# Tuning a nanobody against a BrnT family toxin

The target is a BrnT family toxin from Eggerthellaceae, possibly a single domain of the protein. The binder is a 118-residue nanobody, numbered sequentially rather than by an antibody scheme.

Target sequence: MRFEYDQAKSKANLEKHGIDFEEGQRLWGDRNYIQFLVRCRGEERHGILARYGGAVWLAVITYRGSRTRIISIRKATAKEVSIYDKANNR

Starting nanobody: QVKLEESGGGLVQAGGSLRLSCAASGRTDSINVMGWFRQTPGKERELVAAIQIGVDGTHYADSVKGRFTISRDNAKSTVYLQMNSLKPEDTAVYYCAAHTFTEPGWYWGPGTQVTVSS

Backbone model:
Amino acid sequence: MRFEYDQAKSKANLEKHGIDFEEGQRLWGDRNYIQFLVRCRGEERHGILARYGGAVWLAVITYRGSRTRIISIRKATAKEVSIYDKANNR
Amino acid sequence: QVKLEESGGGLVQAGGSLRLSCAASGRTDSINVMGWFRQTPGKERELVAAIQIGVDGTHYADSVKGRFTISRDNAKSTVYLQMNSLKPEDTAVYYCAAHTFTEPGWYWGPGTQVTVSS
């Protein structure tokens, strides 16, 4: 999978949420990650819920040709963790 | 449940060097990022340098790149900030900070003053 991102936004994400977009690519190493549509107007955005480092994270992405653009990453809320767990037989 | 203690701040002349240290204690196995922020009066804290524990990545603010170096010891409980070629605009309170997998937000040290005189 090929990733792209804005370097300034990646640094800001580290400052705000404790993860940059380079490290955030490890979310796709969770074989149980789930994807869902989060915005359908204009450029579509998708949510990725994935486990990394013992926590569930939410990444917001868009697809641009064969590349995946990372927009933001944060820790999942309790509701989002429940969604992840239910999708994975929990 | 992470506690941070900084040392190494002080007064230094422009062009000089200082080395800051930060020791983490408590639930240190959950730490995924350690680093330093700094704050001048009337401004928000800004990230100066960070080290990502799991991937051994480093980050620097553009204003310090090439002059400051973050490192950690192999025990992963202590990080250092080597500050070279100091300028008066580096004058600030420097805060050690840690981010964990288990909790949102940063843990903060009490801060150490760095003052660079011309």

The site on the target spans helical residues including Leu14, Glu15, His17, Glu23 and Arg26, loop residues Gly18, Asp20 and Gly53, and strand residues Tyr52, Trp57 and Lys75. All three CDRs and part of the nanobody framework meet it.

Every structure and outcome here is a computed view of the interface, not a laboratory measurement. Each step mutates the working design, the best nanobody so far.

## Step 1: Q52H

The nanobody's Gln52, in CDR2, hydrogen-bonds to the target's Asp20 and Glu23. Upon Q52H, the complex is predicted to form far less readily. No reliable pose emerges, but a rigid ring may be unable to reproduce the reach of glutamine's flexible amide. Gln52 stays.

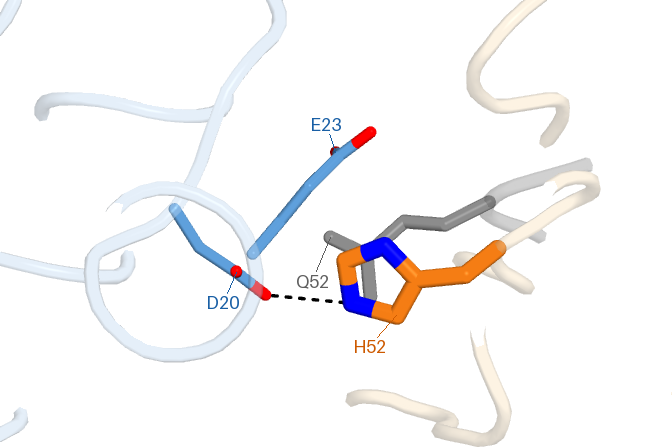
Q52H near the target's Asp20 and Glu23, with the old side chain gray, the new one orange and target residues blue. The close-ups each come from a single predicted structure, whose polar contacts are dashed; the text follows the consensus of the predictions, so the two can differ.

## Step 2: H59V

His59 in CDR2 rests against the target's Leu14 and Asp20, hydrogen-bonding to the latter. The H59V variant is expected to associate more readily than the working design, and replaces it.

Valine gives up Asp20 and packs on the target's Lys11 and Leu14. A compact nonpolar group probably suits leucine and the hydrocarbon stem of lysine. The gain comes even though the nanobody's Val33 and Trp106 lose some packing and its Lys65 approaches the like-charged Lys11.

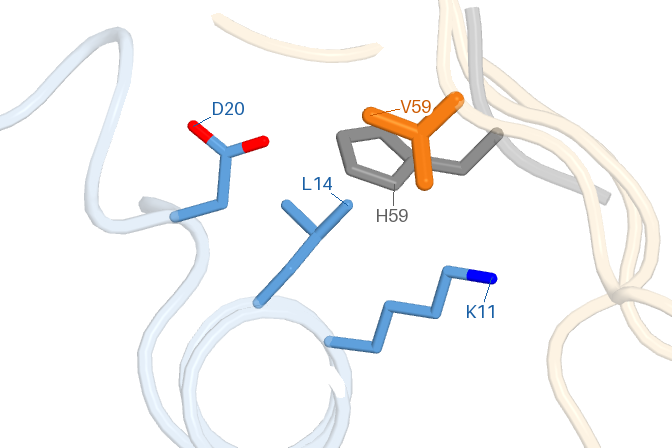
H59V with the target's Lys11, Leu14 and Asp20.

## Step 3: W106Y

Trp106 in CDR3 hydrogen-bonds to the backbone of the target's Glu15. The predicted affinity of W106Y comes out far behind, and the variant cannot be placed with confidence. Tyrosine is smaller and holds its donor group elsewhere, so it may miss that backbone. Trp106 is retained.

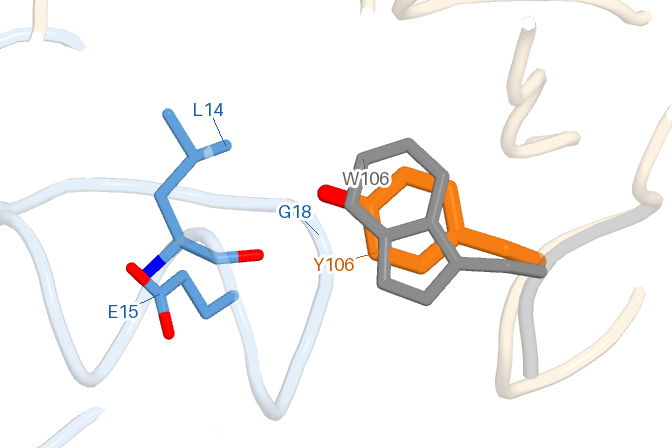
W106Y laid onto the earlier pose, beside the target's Leu14, Glu15 and Gly18.

## Step 4: V55T

Val55 in CDR2 lies against the target's Glu23 and Arg26. When V55T is introduced, modelled binding is greatly weakened. Threonine still touches Arg26 but trades packing on Glu23 for a hydrogen bond. That bond may not repay the cost of taking a hydroxyl out of water. The mutation is dropped.

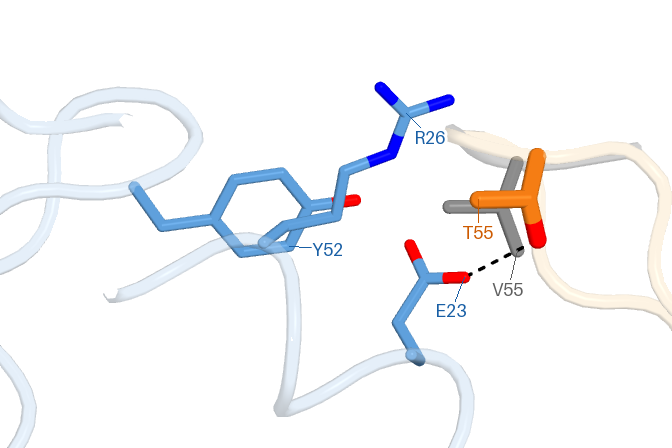
V55T among the target's Glu23, Arg26 and Tyr52.

## Step 5: V55I and T102S

Val55 packs on the target's Glu23 and Arg26, while Thr102 in CDR3 only grazes its Lys75. Upon V55I and T102S, the complex is predicted to form more readily, and both join the working design.

Each new residue keeps its predecessor's partners, and the nanobody's Lys65 is no longer close to the target's Lys11. Isoleucine may cover the stems of Glu23 and Arg26 more fully, but neither mutation can be credited alone.

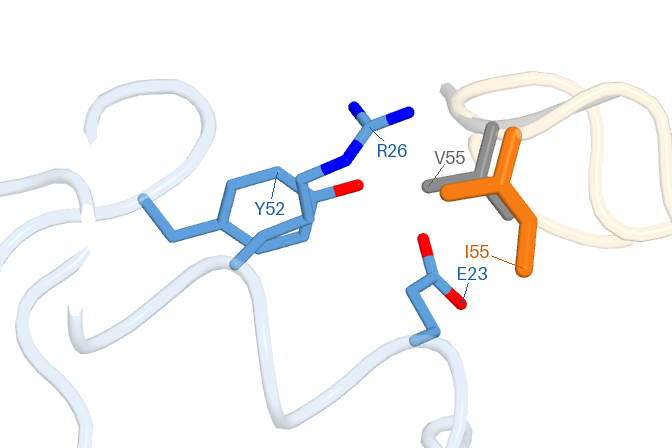
V55I among the target's Glu23, Arg26 and Tyr52.

## Step 6: G57I and H99N

The nanobody's Gly57, in CDR2, has no lasting contact. His99 in CDR3 packs on the target's His17 and Gly18 and hydrogen-bonds to the His17 backbone. The G57I/H99N variant is expected to associate far less readily and has no dependable pose. Isoleucine could strain a loop that needs glycine, or asparagine could lose the ring's packing. Neither is kept.

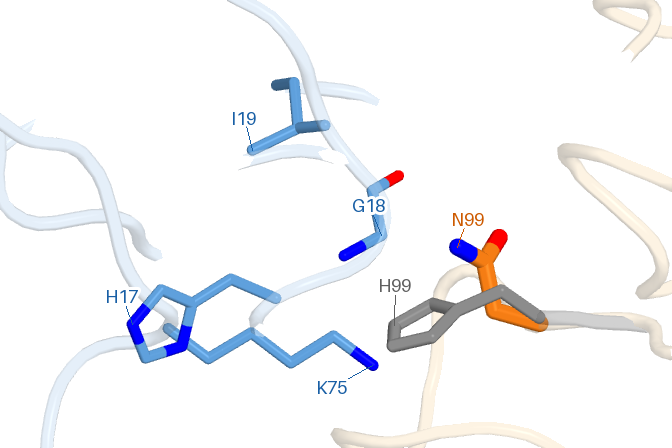
H99N laid onto the earlier pose, near the target's His17, Gly18, Ile19 and Lys75.

## Step 7: N32H and V33H

In CDR1, Asn32 brushes the target's Gly18 and Glu23, and Val33 packs on its Leu14. The computed affinity of N32H/V33H falls well behind, so the pair is set aside.

Both histidines hydrogen-bond to Glu23, His32 also bonds to the Gly18 backbone, and His33 still meets Leu14. However, the nanobody's Gln52 switches from Asp20 to Glu23, and Ile55 loses its packing. The new bonds seem to come at CDR2's expense.

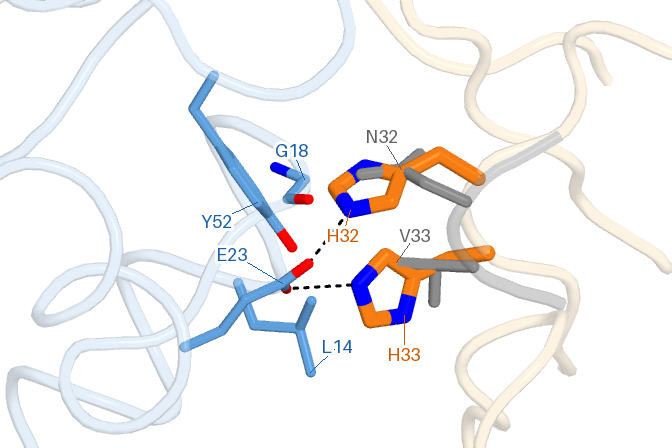
N32H and V33H with the target's Leu14, Gly18, Glu23 and Tyr52.

## Step 8: N32Y

Asn32, with its faint contacts to the target's Gly18 and Glu23, now changes alone. When N32Y is introduced, predicted binding improves, giving a new working design.

Tyrosine hydrogen-bonds to the Gly18 backbone and packs on Gly18 and the target's Trp57. Glycine leaves its backbone exposed, which plausibly suits a flat ring with a polar tip. This apparently outweighs the nanobody's Val33 easing off Leu14 and His99 releasing His17.

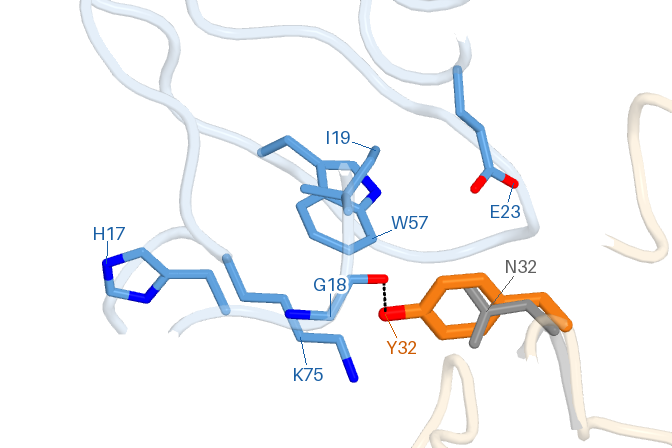
N32Y with surrounding target residues, including Gly18, Glu23 and Trp57.

## Step 9: F101K

Phe101 in CDR3 packs on the target's Tyr52, Gly53 and Trp57, and its backbone hydrogen-bonds to Lys75. Upon F101K, the complex is predicted to form much less readily. The nanobody adopts a different pose, with Lys101 against the target's Tyr33 and bonded to its backbone. A flexible, charged chain probably cannot replace a ring on the original aromatic patch. Phe101 stays.

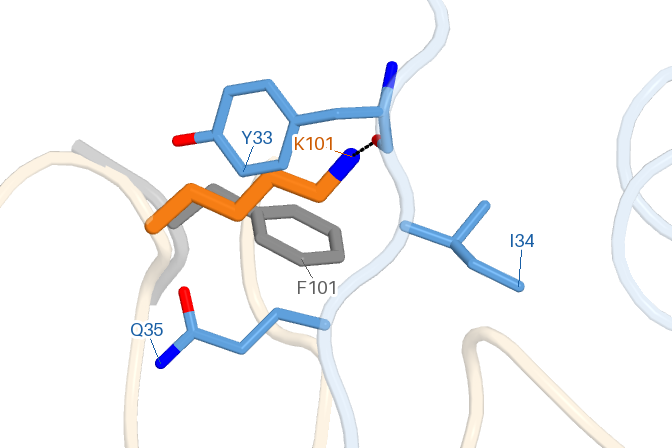
F101K near the target's Tyr33, Ile34 and Gln35, with the old binder laid onto the new pose.

## Step 10: F101W

The same Phe101, seated on the target's Tyr52, Gly53 and Trp57, becomes tryptophan. The F101W variant is expected to associate about as readily as the working design, which remains unchanged.

Tryptophan preserves the contacts and adds the target's Gly54, while the nanobody's Tyr32 reaches Lys75 and His99 regains His17. Phenylalanine may already supply most of what this patch rewards.

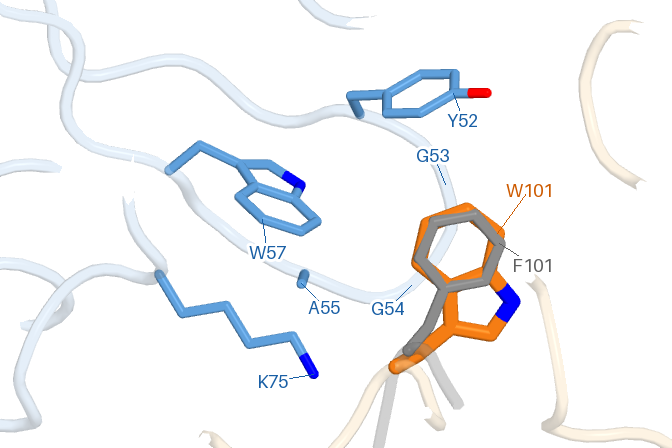
F101W with the target's Tyr52, Gly53, Gly54, Trp57 and Lys75.

## Step 11: I55K

Ile55 sits against the target's Glu23 and Arg26. The predicted affinity of I55K comes out far behind. Lysine still packs on Arg26, but brings a positive charge close to it and loses Glu23, making repulsion a likely cause. Ile55 is retained.

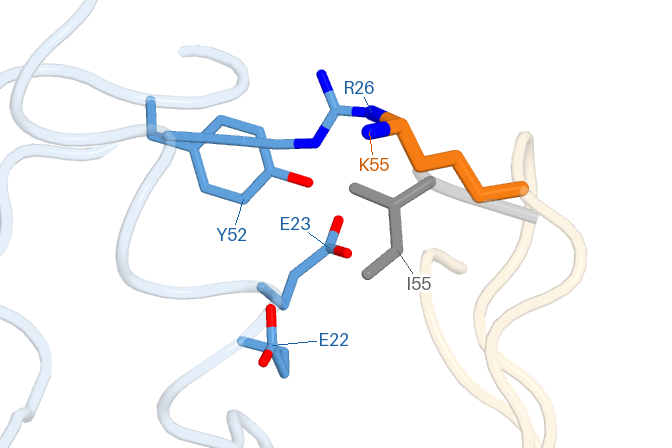
I55K among the target's Glu22, Glu23, Arg26 and Tyr52.

## Step 12: Y32L

Tyr32 bonds to the target's Gly18 backbone and packs on Gly18 and Trp57. When Y32L is introduced, modelled binding is sharply weakened, and the mutation is discarded.

Leucine keeps only Trp57. The nanobody's Val33 and His99 gain some packing, but Leu47 loses its backbone bond to Glu15, and Trp106 leaves Leu14 and Gly18. Tyrosine's hold on Gly18 may steady the wider interface.

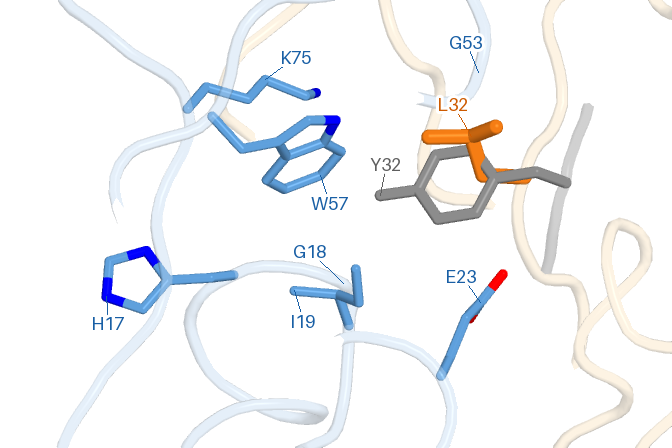
Y32L with nearby target residues, including Gly18, Trp57 and Lys75.

## Step 13: Y32I

Isoleucine now replaces Tyr32, which spans the target's Gly18 and Trp57. Upon Y32I, the complex is predicted to form far less readily, with no trustworthy pose. Like leucine, isoleucine lacks both ring and hydroxyl, suggesting that nonpolar bulk is not enough. Tyr32 stays.

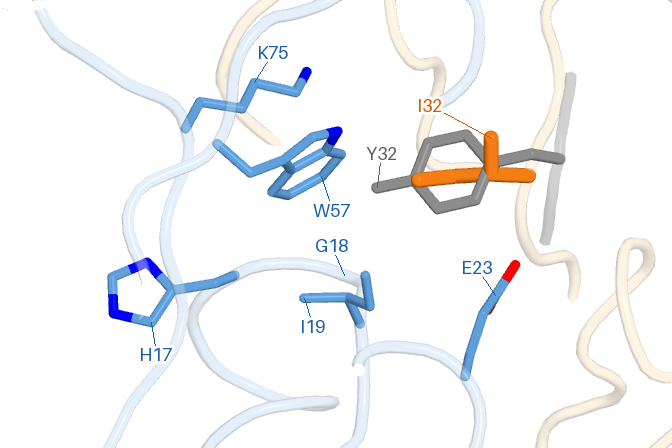
Y32I with nearby target residues, including Gly18, Glu23 and Trp57.

## Step 14: V33L and T100I

Val33 lightly touches the target's Leu14 and Gly18, and the backbone of Thr100 in CDR3 bonds to its Lys75. The V33L/T100I variant is expected to associate much less readily and is not kept. No convincing pose is found. Either larger side chain might disturb its loop, but the contacts offer no explanation.

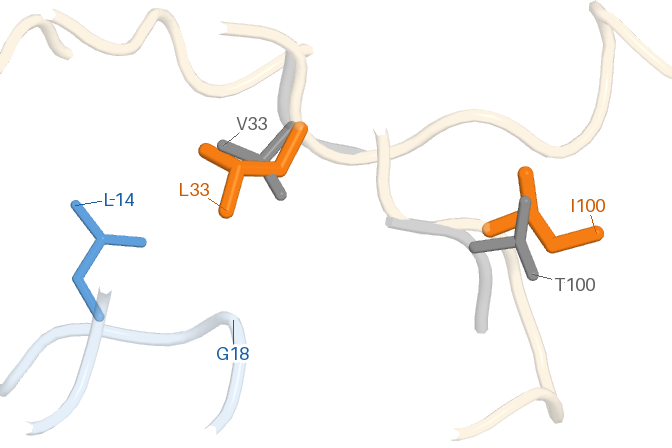
V33L and T100I laid onto the earlier pose, with the target's Leu14 and Gly18.

## Step 15: Y32Q and T100Y

Tyr32 engages the target's Gly18 and Trp57, while Thr100 holds Lys75 through its backbone. The computed affinity of Y32Q/T100Y comes out far behind. Neither new residue keeps a stable contact with the target. Losing the ring at 32 or adding bulk at 100 could be responsible, and both mutations are dropped.

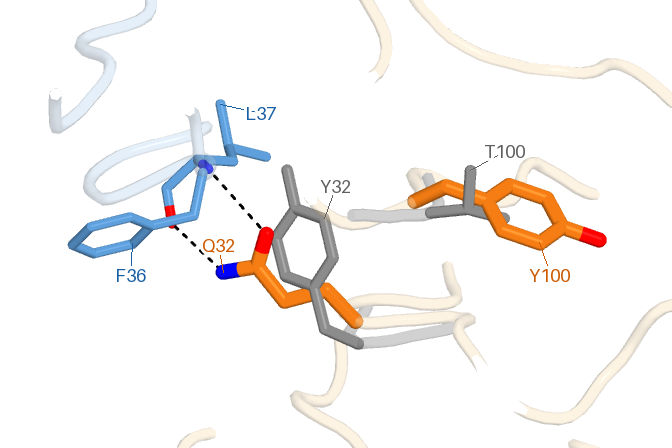
Y32Q and T100Y near the target's Phe36 and Leu37, with the old binder laid onto the new pose.

## Step 16: Y32S and H99T

Tyr32 and His99 both pack on the target's Gly18, with Tyr32 also bonding to it and touching Trp57. When Y32S and H99T are introduced, predicted binding is greatly weakened, so neither is adopted.

The pose shifts: Ser32 bonds to the target's Gln35 backbone, Thr99 skims Gln35 and His46, and contacts with Lys11 and Glu15 are lost. The smaller side chains may leave too little to grip Gly18.

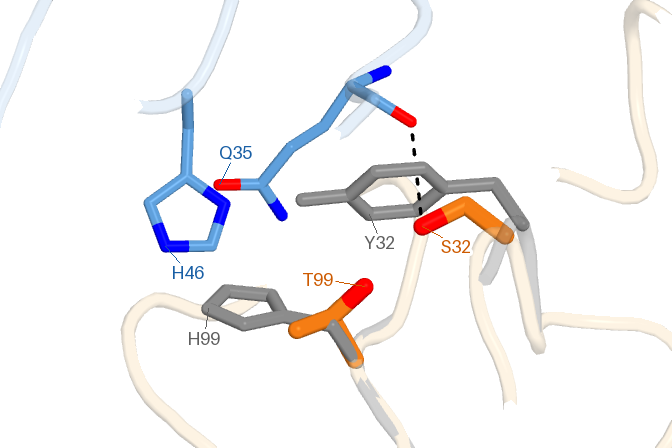
Y32S and H99T near the target's Gln35 and His46, with the old binder laid onto the new pose.

## Step 17: Y32V and H99A

Tyr32 and His99, the rings on the target's Gly18, become valine and alanine. Upon Y32V and H99A, the complex is predicted to form far less readily, and its pose is uncertain. Lost coverage of Gly18 is again plausible, though the two effects cannot be separated. Both rings stay.

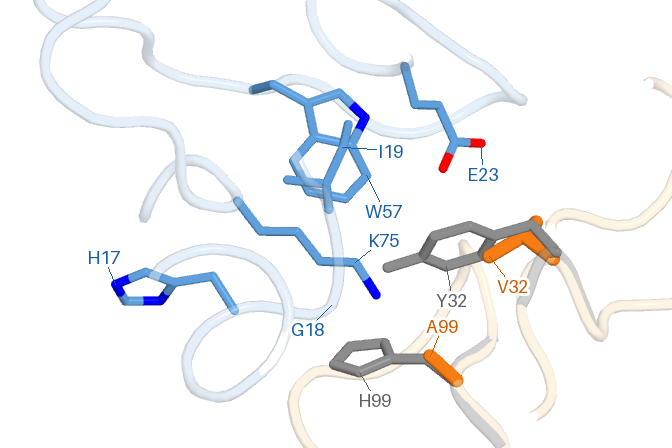
Y32V and H99A laid onto the earlier pose, near target residues including His17, Gly18 and Trp57.

## Step 18: F101E

Glutamate replaces Phe101, which rests on the target's Tyr52, Gly53 and Trp57 and bonds to Lys75 through its backbone. The F101E variant is expected to associate far less readily, and no pose is well supported. Since lysine also fares poorly here, this patch seems to prefer a ring to either charge. Phe101 stays.

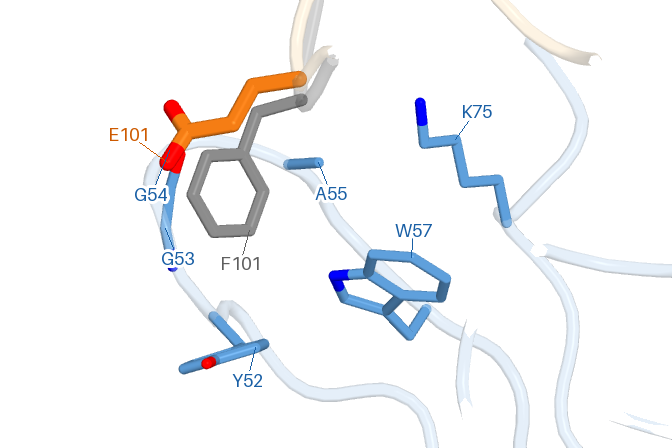
F101E laid onto the earlier pose, near target residues including Tyr52, Gly53, Trp57 and Lys75.

## What the target asks of a binder

The best design is the working design from step 8, carrying N32Y, V55I, H59V and T102S. Its interface is modelled with confidence, and its predicted binding is far better than the starting nanobody's.

Final nanobody: QVKLEESGGGLVQAGGSLRLSCAASGRTDSIYVMGWFRQTPGKERELVAAIQIGIDGTVYADSVKGRFTISRDNAKSTVYLQMNSLKPEDTAVYYCAAHTFSEPGWYWGPGTQVTVSS

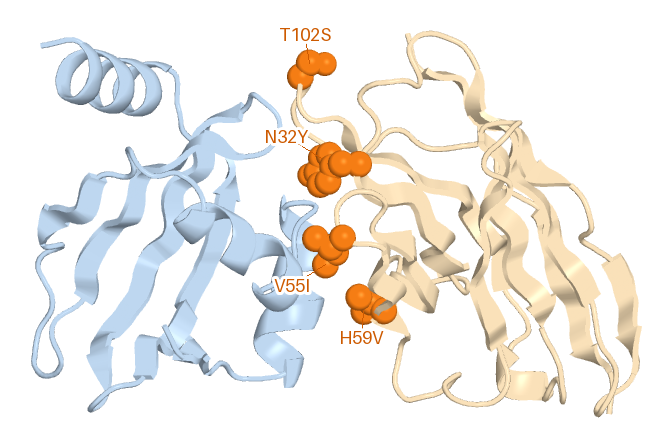
The whole final complex, with the target pale blue, the binder pale orange and side chains that differ from the start as orange spheres.

The predictions favor aromatic side chains at three nanobody positions. Tyr32 covers the target's Gly18 and Trp57 and bonds to the Gly18 backbone. Phe101, or tryptophan about equally, sits on Tyr52, Gly53 and Trp57. Trp106 packs on Leu14 and Gly18 and bonds to the Glu15 backbone.

In CDR2, they favor nonpolar residues against the stems of charged ones: isoleucine or valine at 55 on the target's Glu23 and Arg26, and valine at 59 on Lys11 and Leu14. Gln52 supplies a hydrogen bond to Asp20.

Supporting contacts come from the nanobody's framework, with Phe37 and Leu47 on the target's Glu15, the Tyr60 backbone bonded to Lys11, and Asp62 in a salt bridge with Lys11. In CDR3, His99 rests on Gly18, and the backbones of residues 100, 101 and 103 hold Lys75.

The predictions disfavor charge at 101, threonine or lysine at 55, aliphatic residues at 32, histidine at 52 and tyrosine at 106. Positions 33, 57, 99 and 100 change only in pairs, so their own preferences remain open. Above all, the modelled interface does not favor added hydrogen bonds that displace established packing.